An isoleucine on a short helix, flanked by charged residues, marked the binding site on this target, a bacterial cupin type-2 domain-containing protein. The starting design was a helical minibinder of 92 residues. All structures were modelled, and each effect came from comparing predicted interfaces, with nothing measured.

Target: MSSFRARWDDLPEREVLTNNFRTAMTGKETGVNRIRWIHPTVVPTHSHPDCEQTVIVTKGRIIFTVEDDEFTLEPGEIAILPRNVPHGGRSIEGEAEFIEIFAPTRIENLLGFVGSSSMPDPDEGTGA

Starting design: DAFFEQLSPTNRRKAKRMLRFGVRGLREGRRAKRRIAGLEDEDDADAGLSREELEVLMEIFFDNLKRRLKIKIDPEKEPEYKERFIEALLAQ

Folding the sequences together gives this model.
Amino acid sequence: MSSFRARWDDLPEREVLTNNFRTAMTGKETGVNRIRWIHPTVVPTHSHPDCEQTVIVTKGRIIFTVEDDEFTLEPGEIAILPRNVPHGGRSIEGEAEFIEIFAPTRIENLLGFVGSSSMPDPDEGTGA
Amino acid sequence: DAFFEQLSPTNRRKAKRMLRFGVRGLREGRRAKRRIAGLEDEDDADAGLSREELEVLMEIFFDNLKRRLKIKIDPEKEPEYKERFIEALLAQ
């Protein structure tokens, strides 16, 4: 990277699932997404065998599911998902925003990565 | 290119796709940052990726190959493979 900083609003944003918008940036070790959900948004249950994922809510509220548990995340709250832990989520109302961190990073996090409309096209899953 | 030939047909296809996504992502992110930051017009953004950017791409690409596709890569040869990719991409 020629720069150590960026603004989310300056990077490309893509709708990766219905009403689910992702902007991405990566370092060598970790990848970071900003995710915006507009109600209604549903992210089906999935897991990541190859990385750990952290979710930090910054705006609005979301319902997060982890294994058999379901709970609401509000701004300032965090969830950490080790490898292979099933998780999913859905919107509650209006717009919500959260930061996703993957460690190790995923190639999809390279600076504003923009997949084709077939986001699942060969790809190694979705963010949240 | 010789690196891809040693892979199974399935892994070759997946690996090539990963590389294309990574290259496109770096180019789009670089272009967006330069344009918004008020740097030169798109002409510099289209000059291609720097060696530094390509080195980051290679670190991430090879890590993803090993971790996500389970491709085994001789660690003594990996630096040579990365350098060959960098040289090929710089030549574009």

The binder began by facing the target with its second and third helices. Its Met18, Ile60, Phe61 and Asn64 surrounded that isoleucine, Ile107, while its Arg67 and Arg68 formed salt bridges with the target's Asp50 and Glu108. Each new design was built from, and compared with, the best so far, called the working design.

## Design 1: positions 24, 28 and 61

With Arg24Lys, Glu28Met and Phe61Ser in place, the binder was predicted to underperform the starting design. On helix 2, Arg24 had made no lasting contact and Glu28 had grazed the target's Leu111; on helix 3, Phe61 had rested against the target's Ile107. The variant could not be placed reliably. Trading a nonpolar ring for a small hydroxyl group was a plausible cause, though the replacements could not be separated.

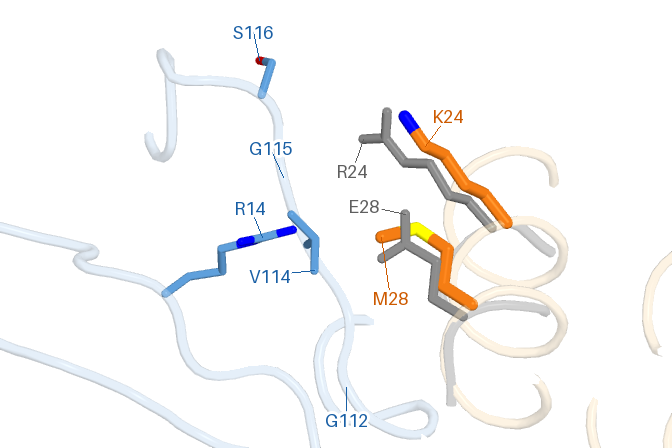
Glu28Met and Arg24Lys laid onto the earlier pose near Arg14, Val114 and Ser116, with old side chains gray, new ones orange and target residues blue. Dashes in these pictures mark polar contacts in a single prediction; a bond that most other predictions lack is treated as absent in the text.

## Design 2: positions 26, 29 and 68

The model's verdict on Leu26Ile, Gly29Glu and Arg68Asn was impaired binding. Leu26 and Gly29, on helix 2, had brushed the target's Leu110 and Leu111, respectively. No dependable pose emerged. Asparagine could not keep the salt bridge from helix 3 to the target's Glu108, and glutamate put bulk and charge beside a leucine, so either might have contributed.

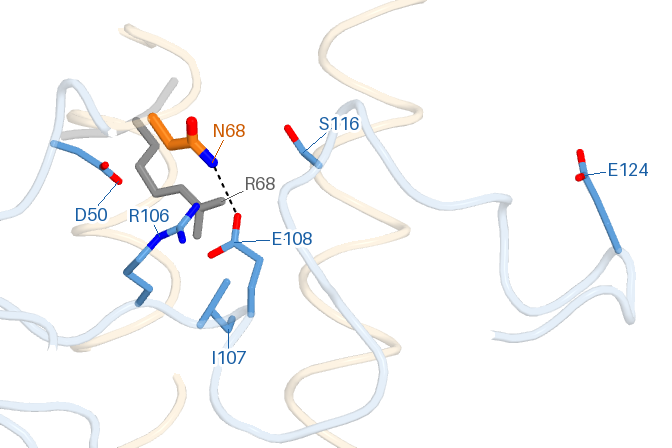
Arg68Asn with the target's Asp50, Arg106, Ile107 and Glu108.

## Design 3: positions 18, 21 and 52

Met18Asn, Phe21Tyr and Glu52Asp together seemed binding-neutral in the prediction. On helix 2, Asn18 still lay against the target's Ile107, and the ring at 21 moved from the target's Asp123 to Glu108, Phe113 and Pro122. Position 52, on helix 3, stayed out of steady contact. As the binder shifted, its Arg68 gained a salt bridge to Asp50 while its Arg67 lost a hydrogen bond there, so gains and losses may have cancelled. The starting design was retained.

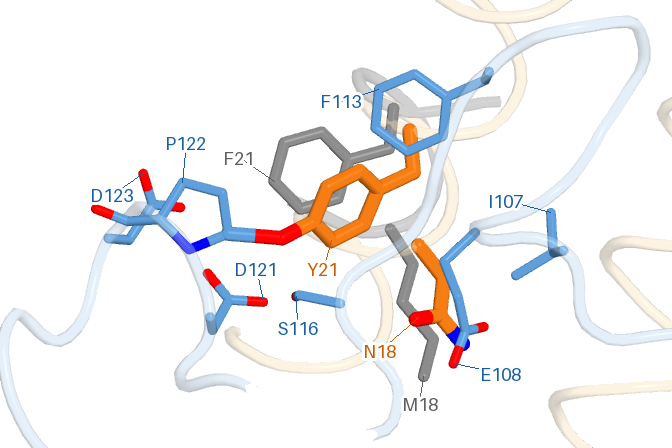
Phe21Tyr and Met18Asn with the target's Ile107, Glu108, Phe113, Pro122 and Asp123.

## Design 4: position 61

With Phe61Met, the binder was expected to bind the target about as tightly as before. The pose moved, but methionine packed against the target's Ile107 as phenylalanine had. A flexible nonpolar chain could apparently stand in for the ring. The replacement was not adopted here.

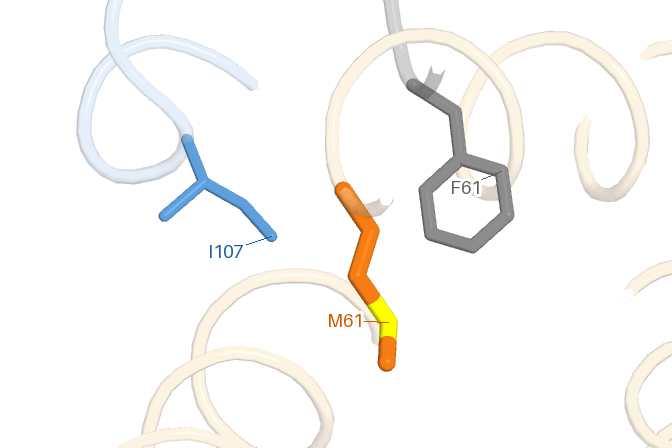
Phe61Met beside the target's Ile107.

## Design 5: positions 25, 60 and 67

Carrying Gly25Ala, Ile60Met and Arg67Glu, the binder was predicted to fall short of the working design. Gly25, on helix 2, had skimmed the target's Leu110 and Leu111. On helix 3, Ile60 had covered the target's Thr105, Ile107 and Leu110, and Arg67 had paired with Asp50 and hydrogen-bonded to the backbone of Asp50 and Thr105. The variant's placement was uncertain. Glutamate would repel Asp50 and could not donate those bonds, making it a likely but unproven culprit.

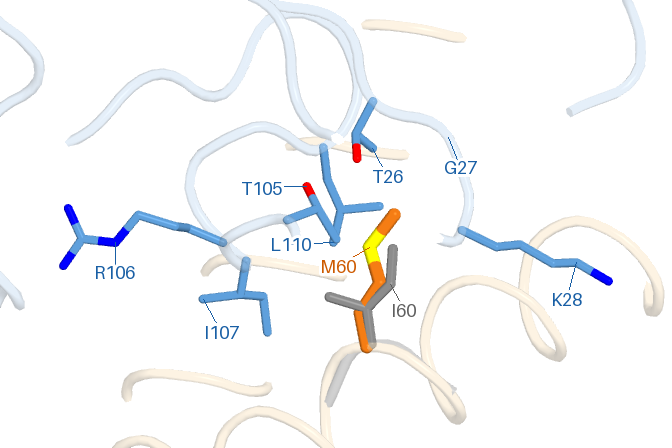
Ile60Met laid onto the earlier pose, with the target's Thr105, Ile107 and Leu110.

## Design 6: position 26

For Leu26Phe, the model returned weaker binding. Leucine had only lightly touched the target's Leu110, yet with phenylalanine the binder found no convincing position. That faint contact did not explain the loss; the broader, stiffer ring may have fitted poorly at the interface or within the binder.

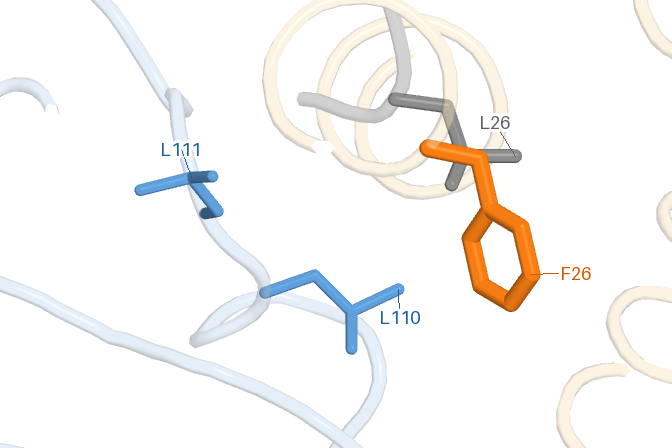
Leu26Phe near the target's Leu110 and Leu111.

## Design 7: position 36

Ile36Ala was predicted to help binding. On helix 2, alanine kept isoleucine's contact with the target's Asp10, and the binder resettled. Its Phe21 reached the target's Met119 and its Lys33 reached Leu111, while its Ile60 left Leu110. Less nonpolar bulk against an acidic residue may have allowed a better seating. This became the working design.

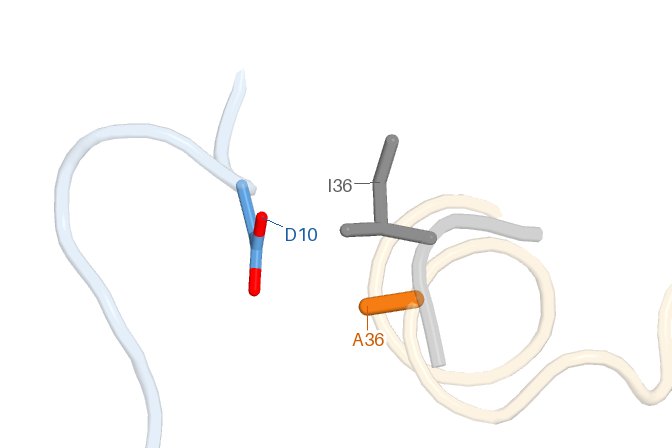
Ile36Ala beside the target's Asp10.

## Design 8: position 21

With Phe21Tyr alone, the binder appeared in the model to hold the target just as tightly. Phenylalanine had lain against the target's Phe113, Ser116 and Met119, whereas tyrosine kept no persistent contact. That packing therefore seemed to contribute little, and the working design stood.

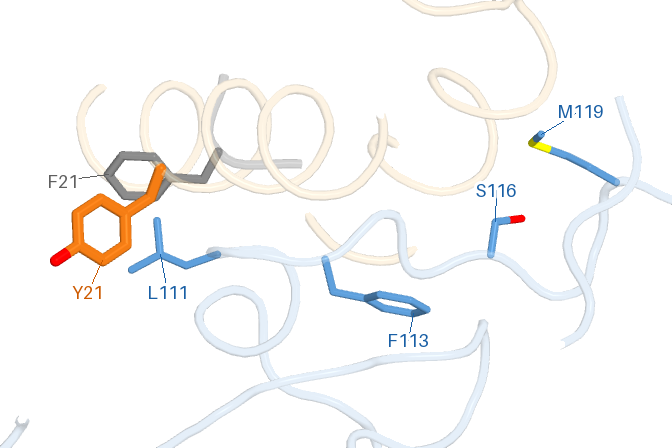
Phe21Tyr with the target's Phe113, Ser116 and Met119.

## Design 9: positions 57, 61 and 80

With Leu57Val, Phe61Met and Glu80Ala in place, the binder was predicted to match the working design. In a shifted pose, Val57 on helix 3 packed against the target's Leu110, which leucine had only grazed, but Met61 scarcely reached Ile107. Position 80, on helix 4, had no stable contact either way. The binder's Lys33 and Val56 engaged the target's Phe113 as its Phe21 withdrew, apparently an even trade. The set was not kept.

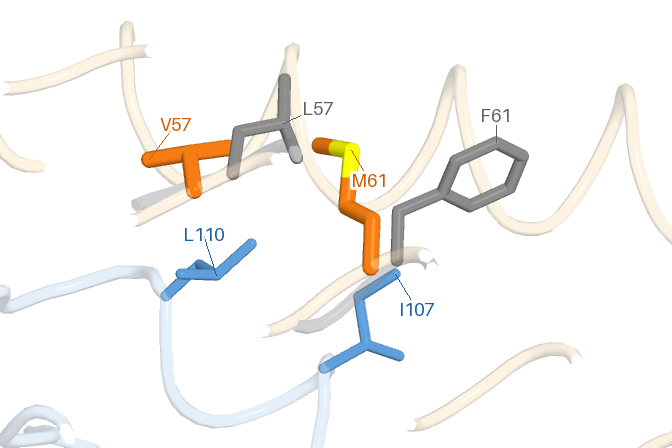
Leu57Val and Phe61Met with the target's Ile107 and Leu110, the old binder laid onto the new pose.

## Design 10: position 22

The computed result for Gly22Phe was severely impaired binding. This glycine on helix 2 had sat just within reach of the target's Ile107, Leu110 and Phe113, and the variant had no trustworthy pose. Although those neighbours were nonpolar, there was probably no room for a ring. Glycine's lack of a side chain may have been what let the helix approach.

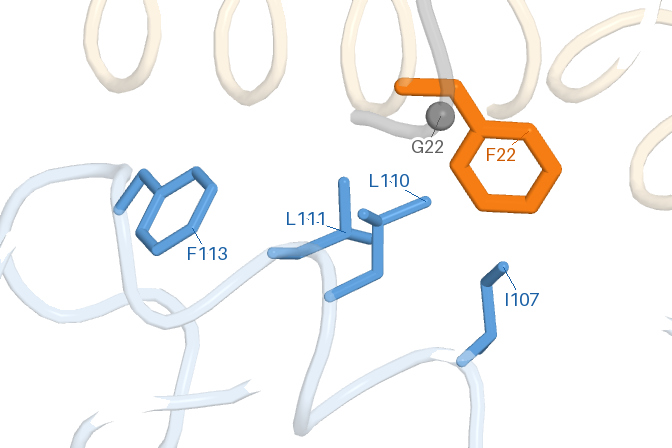
Gly22Phe with the target's Ile107, Leu110, Leu111 and Phe113.

## Design 11: position 26

Leu26Tyr seemed to hurt predicted binding. In the working design, the backbone of Leu26 hydrogen-bonded to that of the target's Leu111; with tyrosine, the model could not settle on an arrangement. As with phenylalanine, a ring seemed to disturb the local fit.

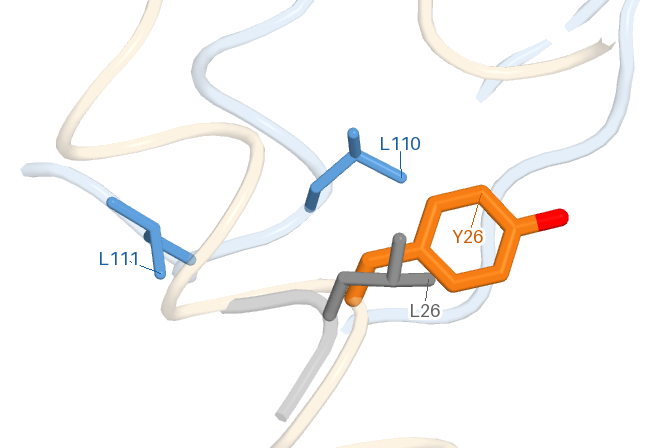
Leu26Tyr near the target's Leu110 and Leu111.

## Design 12: position 21

With Phe21Lys, the binder's expected affinity was about the same. Lysine gave up the target's Phe113, Ser116 and Met119 for a salt bridge with Glu108. The pose changed, bringing the binder's Leu26 onto Phe113 and its Glu28 onto Leu111. Position 21 thus appeared to accept either a ring or a positive charge, and phenylalanine stayed.

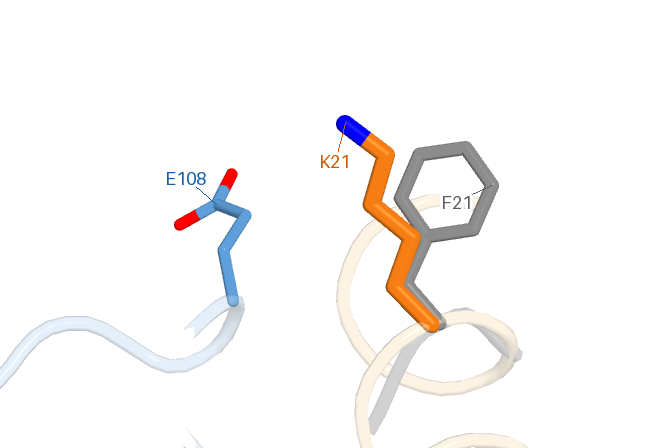
Phe21Lys with the target's Glu108, the old binder laid onto the new pose.

## Design 13: positions 24, 57 and 79

With Arg24Glu, Leu57Val and Pro79Ala in place, the binder was predicted to outbind the working design. Val57 again packed against the target's Leu110. Position 24 lost a glancing contact with the target's Met119, and position 79, on helix 4, had no regular partner. The binder shifted so that its Leu26 and Val56 met the target's Phe113 in place of Phe21, and its Glu28 met Leu111. No single replacement could be credited, particularly as Leu57Val had also been in the neutral design 9. All three were carried forward.

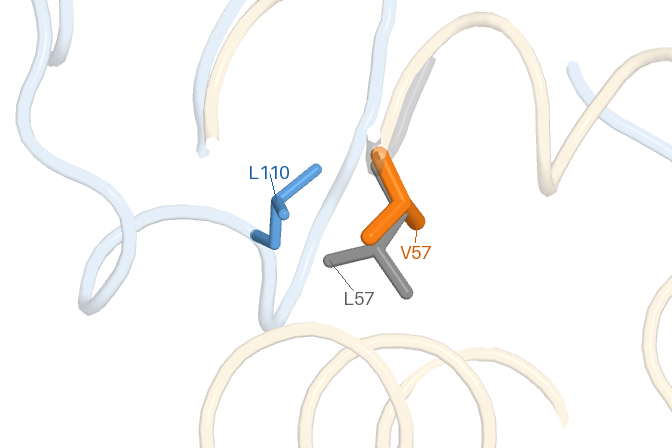
Leu57Val with the target's Leu110, the old binder laid onto the new pose.

## Design 14: position 26

For Leu26Glu, the model gave much weaker binding. Leucine now packed against the target's Phe113, while glutamate merely brushed Leu110. The binder moved, and its Glu28 and Val56 lost their holds on Leu111 and Phe113, respectively. A charge probably suited this nonpolar patch poorly. Taken with the aromatic variants, this suggested that position 26 needed both leucine's shape and its hydrophobicity.

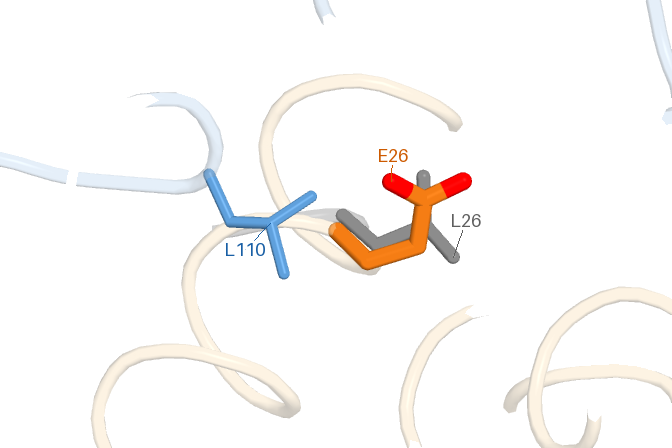
Leu26Glu with the target's Leu110, the old binder laid onto the new pose.

## Design 15: positions 59, 60 and 61

Glu59Asp, Ile60Leu and Phe61Ile, all on helix 3, were predicted to hurt binding badly. Position 59 had no steady partner before or after. Leu60 kept the target's Leu110 but lost Thr105 and Ile107, and Ile61 hardly reached Ile107. In the altered pose, the binder's Arg67 also lost its hydrogen bond to Asp50. The replacements preserved chemical character, which pointed to shape and reach, though blame could not be divided among them.

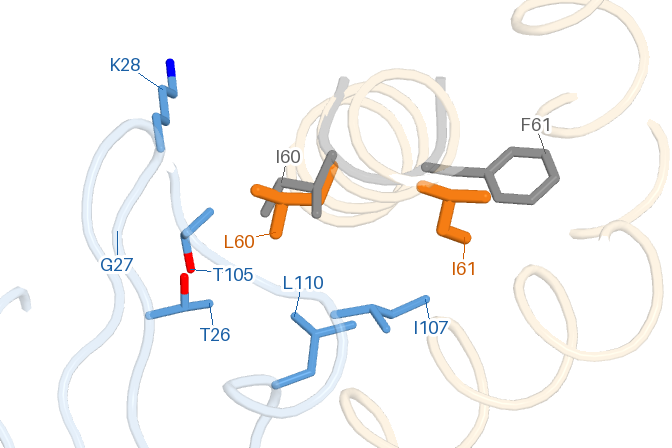
Ile60Leu and Phe61Ile with the target's Thr105, Ile107 and Leu110, the old binder laid onto the new pose.

## Design 16: position 56

With Val56Phe, the binder was expected to bind less tightly. Valine, on helix 3, had rested on the target's Phe113; the ring instead spread over the target's Thr26, Gly27, Lys28 and Leu110. The binder's Leu26 came off Phe113 and its Glu28 off Leu111. The extra bulk seemed to buy local contact by displacing the rest of the interface.

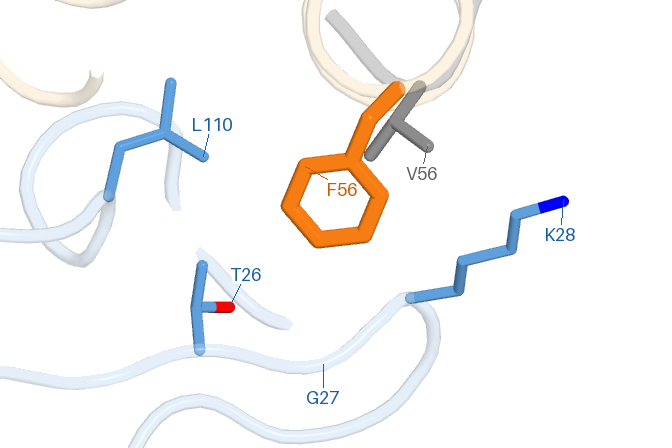
Val56Phe with the target's Thr26, Gly27, Lys28 and Leu110, the old binder laid onto the new pose.

## Design 17: position 61

With Phe61Met in place, the binder was predicted to outbind the working design by a wide margin. Methionine reached the target's Leu110 as well as Ile107. The binder's Glu53 gained contact with Phe113 and a hydrogen bond to the backbone of Ser116, and its Val56 met Lys28, although its Met18 and Ile60 left Ile107. The flexible chain may have let helix 3 seat more fully. The same replacement had been neutral alone in design 4 and in combination in design 9, so its value apparently depended on the surrounding sequence. It was kept.

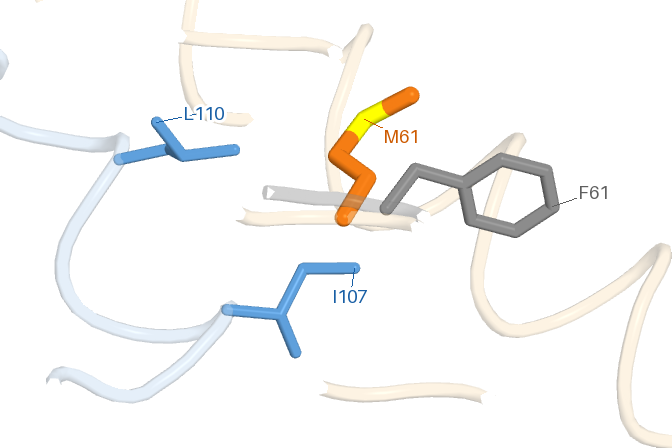
Phe61Met with the target's Ile107 and Leu110.

## What the predictions favored

Design 17 was the best overall, carrying Arg24Glu, Ile36Ala, Leu57Val, Phe61Met and Pro79Ala. Its interface was modelled with confidence, and its predicted binding was far better than that of the starting design.

Final design: DAFFEQLSPTNRRKAKRMLRFGVEGLREGRRAKRRAAGLEDEDDADAGLSREELEVVMEIMFDNLKRRLKIKIDPEKEAEYKERFIEALLAQ

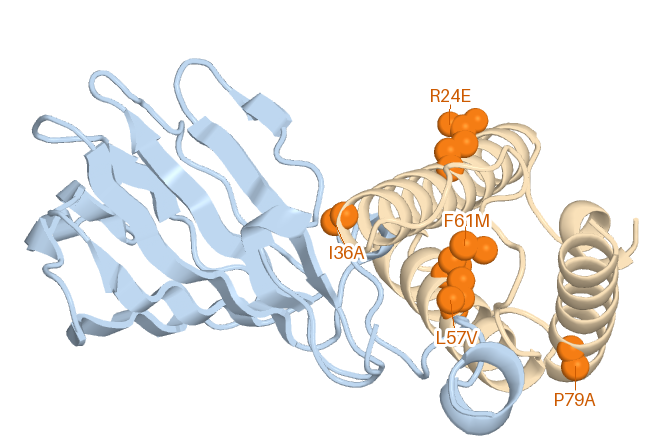
The final complex, with the target pale blue, the binder pale orange and side chains that differ from the start as orange spheres.

The predictions favored covering the target's Ile107, Leu110 and Phe113 with moderately sized nonpolar side chains: leucine at binder position 26, valine at 56 and 57, isoleucine at 60 and, in that setting, methionine at 61. They also favored glycine at 22 and alanine at 36, while position 21 was permissive.

Polar contacts bordered this patch, though none was tested by a replacement of its own. The binder's Asn64 hydrogen-bonded to the backbone of the target's Thr105 and Ile107, Lys33 to that of Phe113, and Glu53 to that of Ser116. The binder's Arg67 and Arg68 paired with the target's Asp50 and Glu108, and its Glu28 and Glu59 with Arg14 and Lys28.

The predictions disfavored aromatic rings at 22, 26 and 56 and an acid at 26. On weaker evidence from combined replacements, they also argued against removing the arginines at 67 and 68 or putting serine or isoleucine at 61.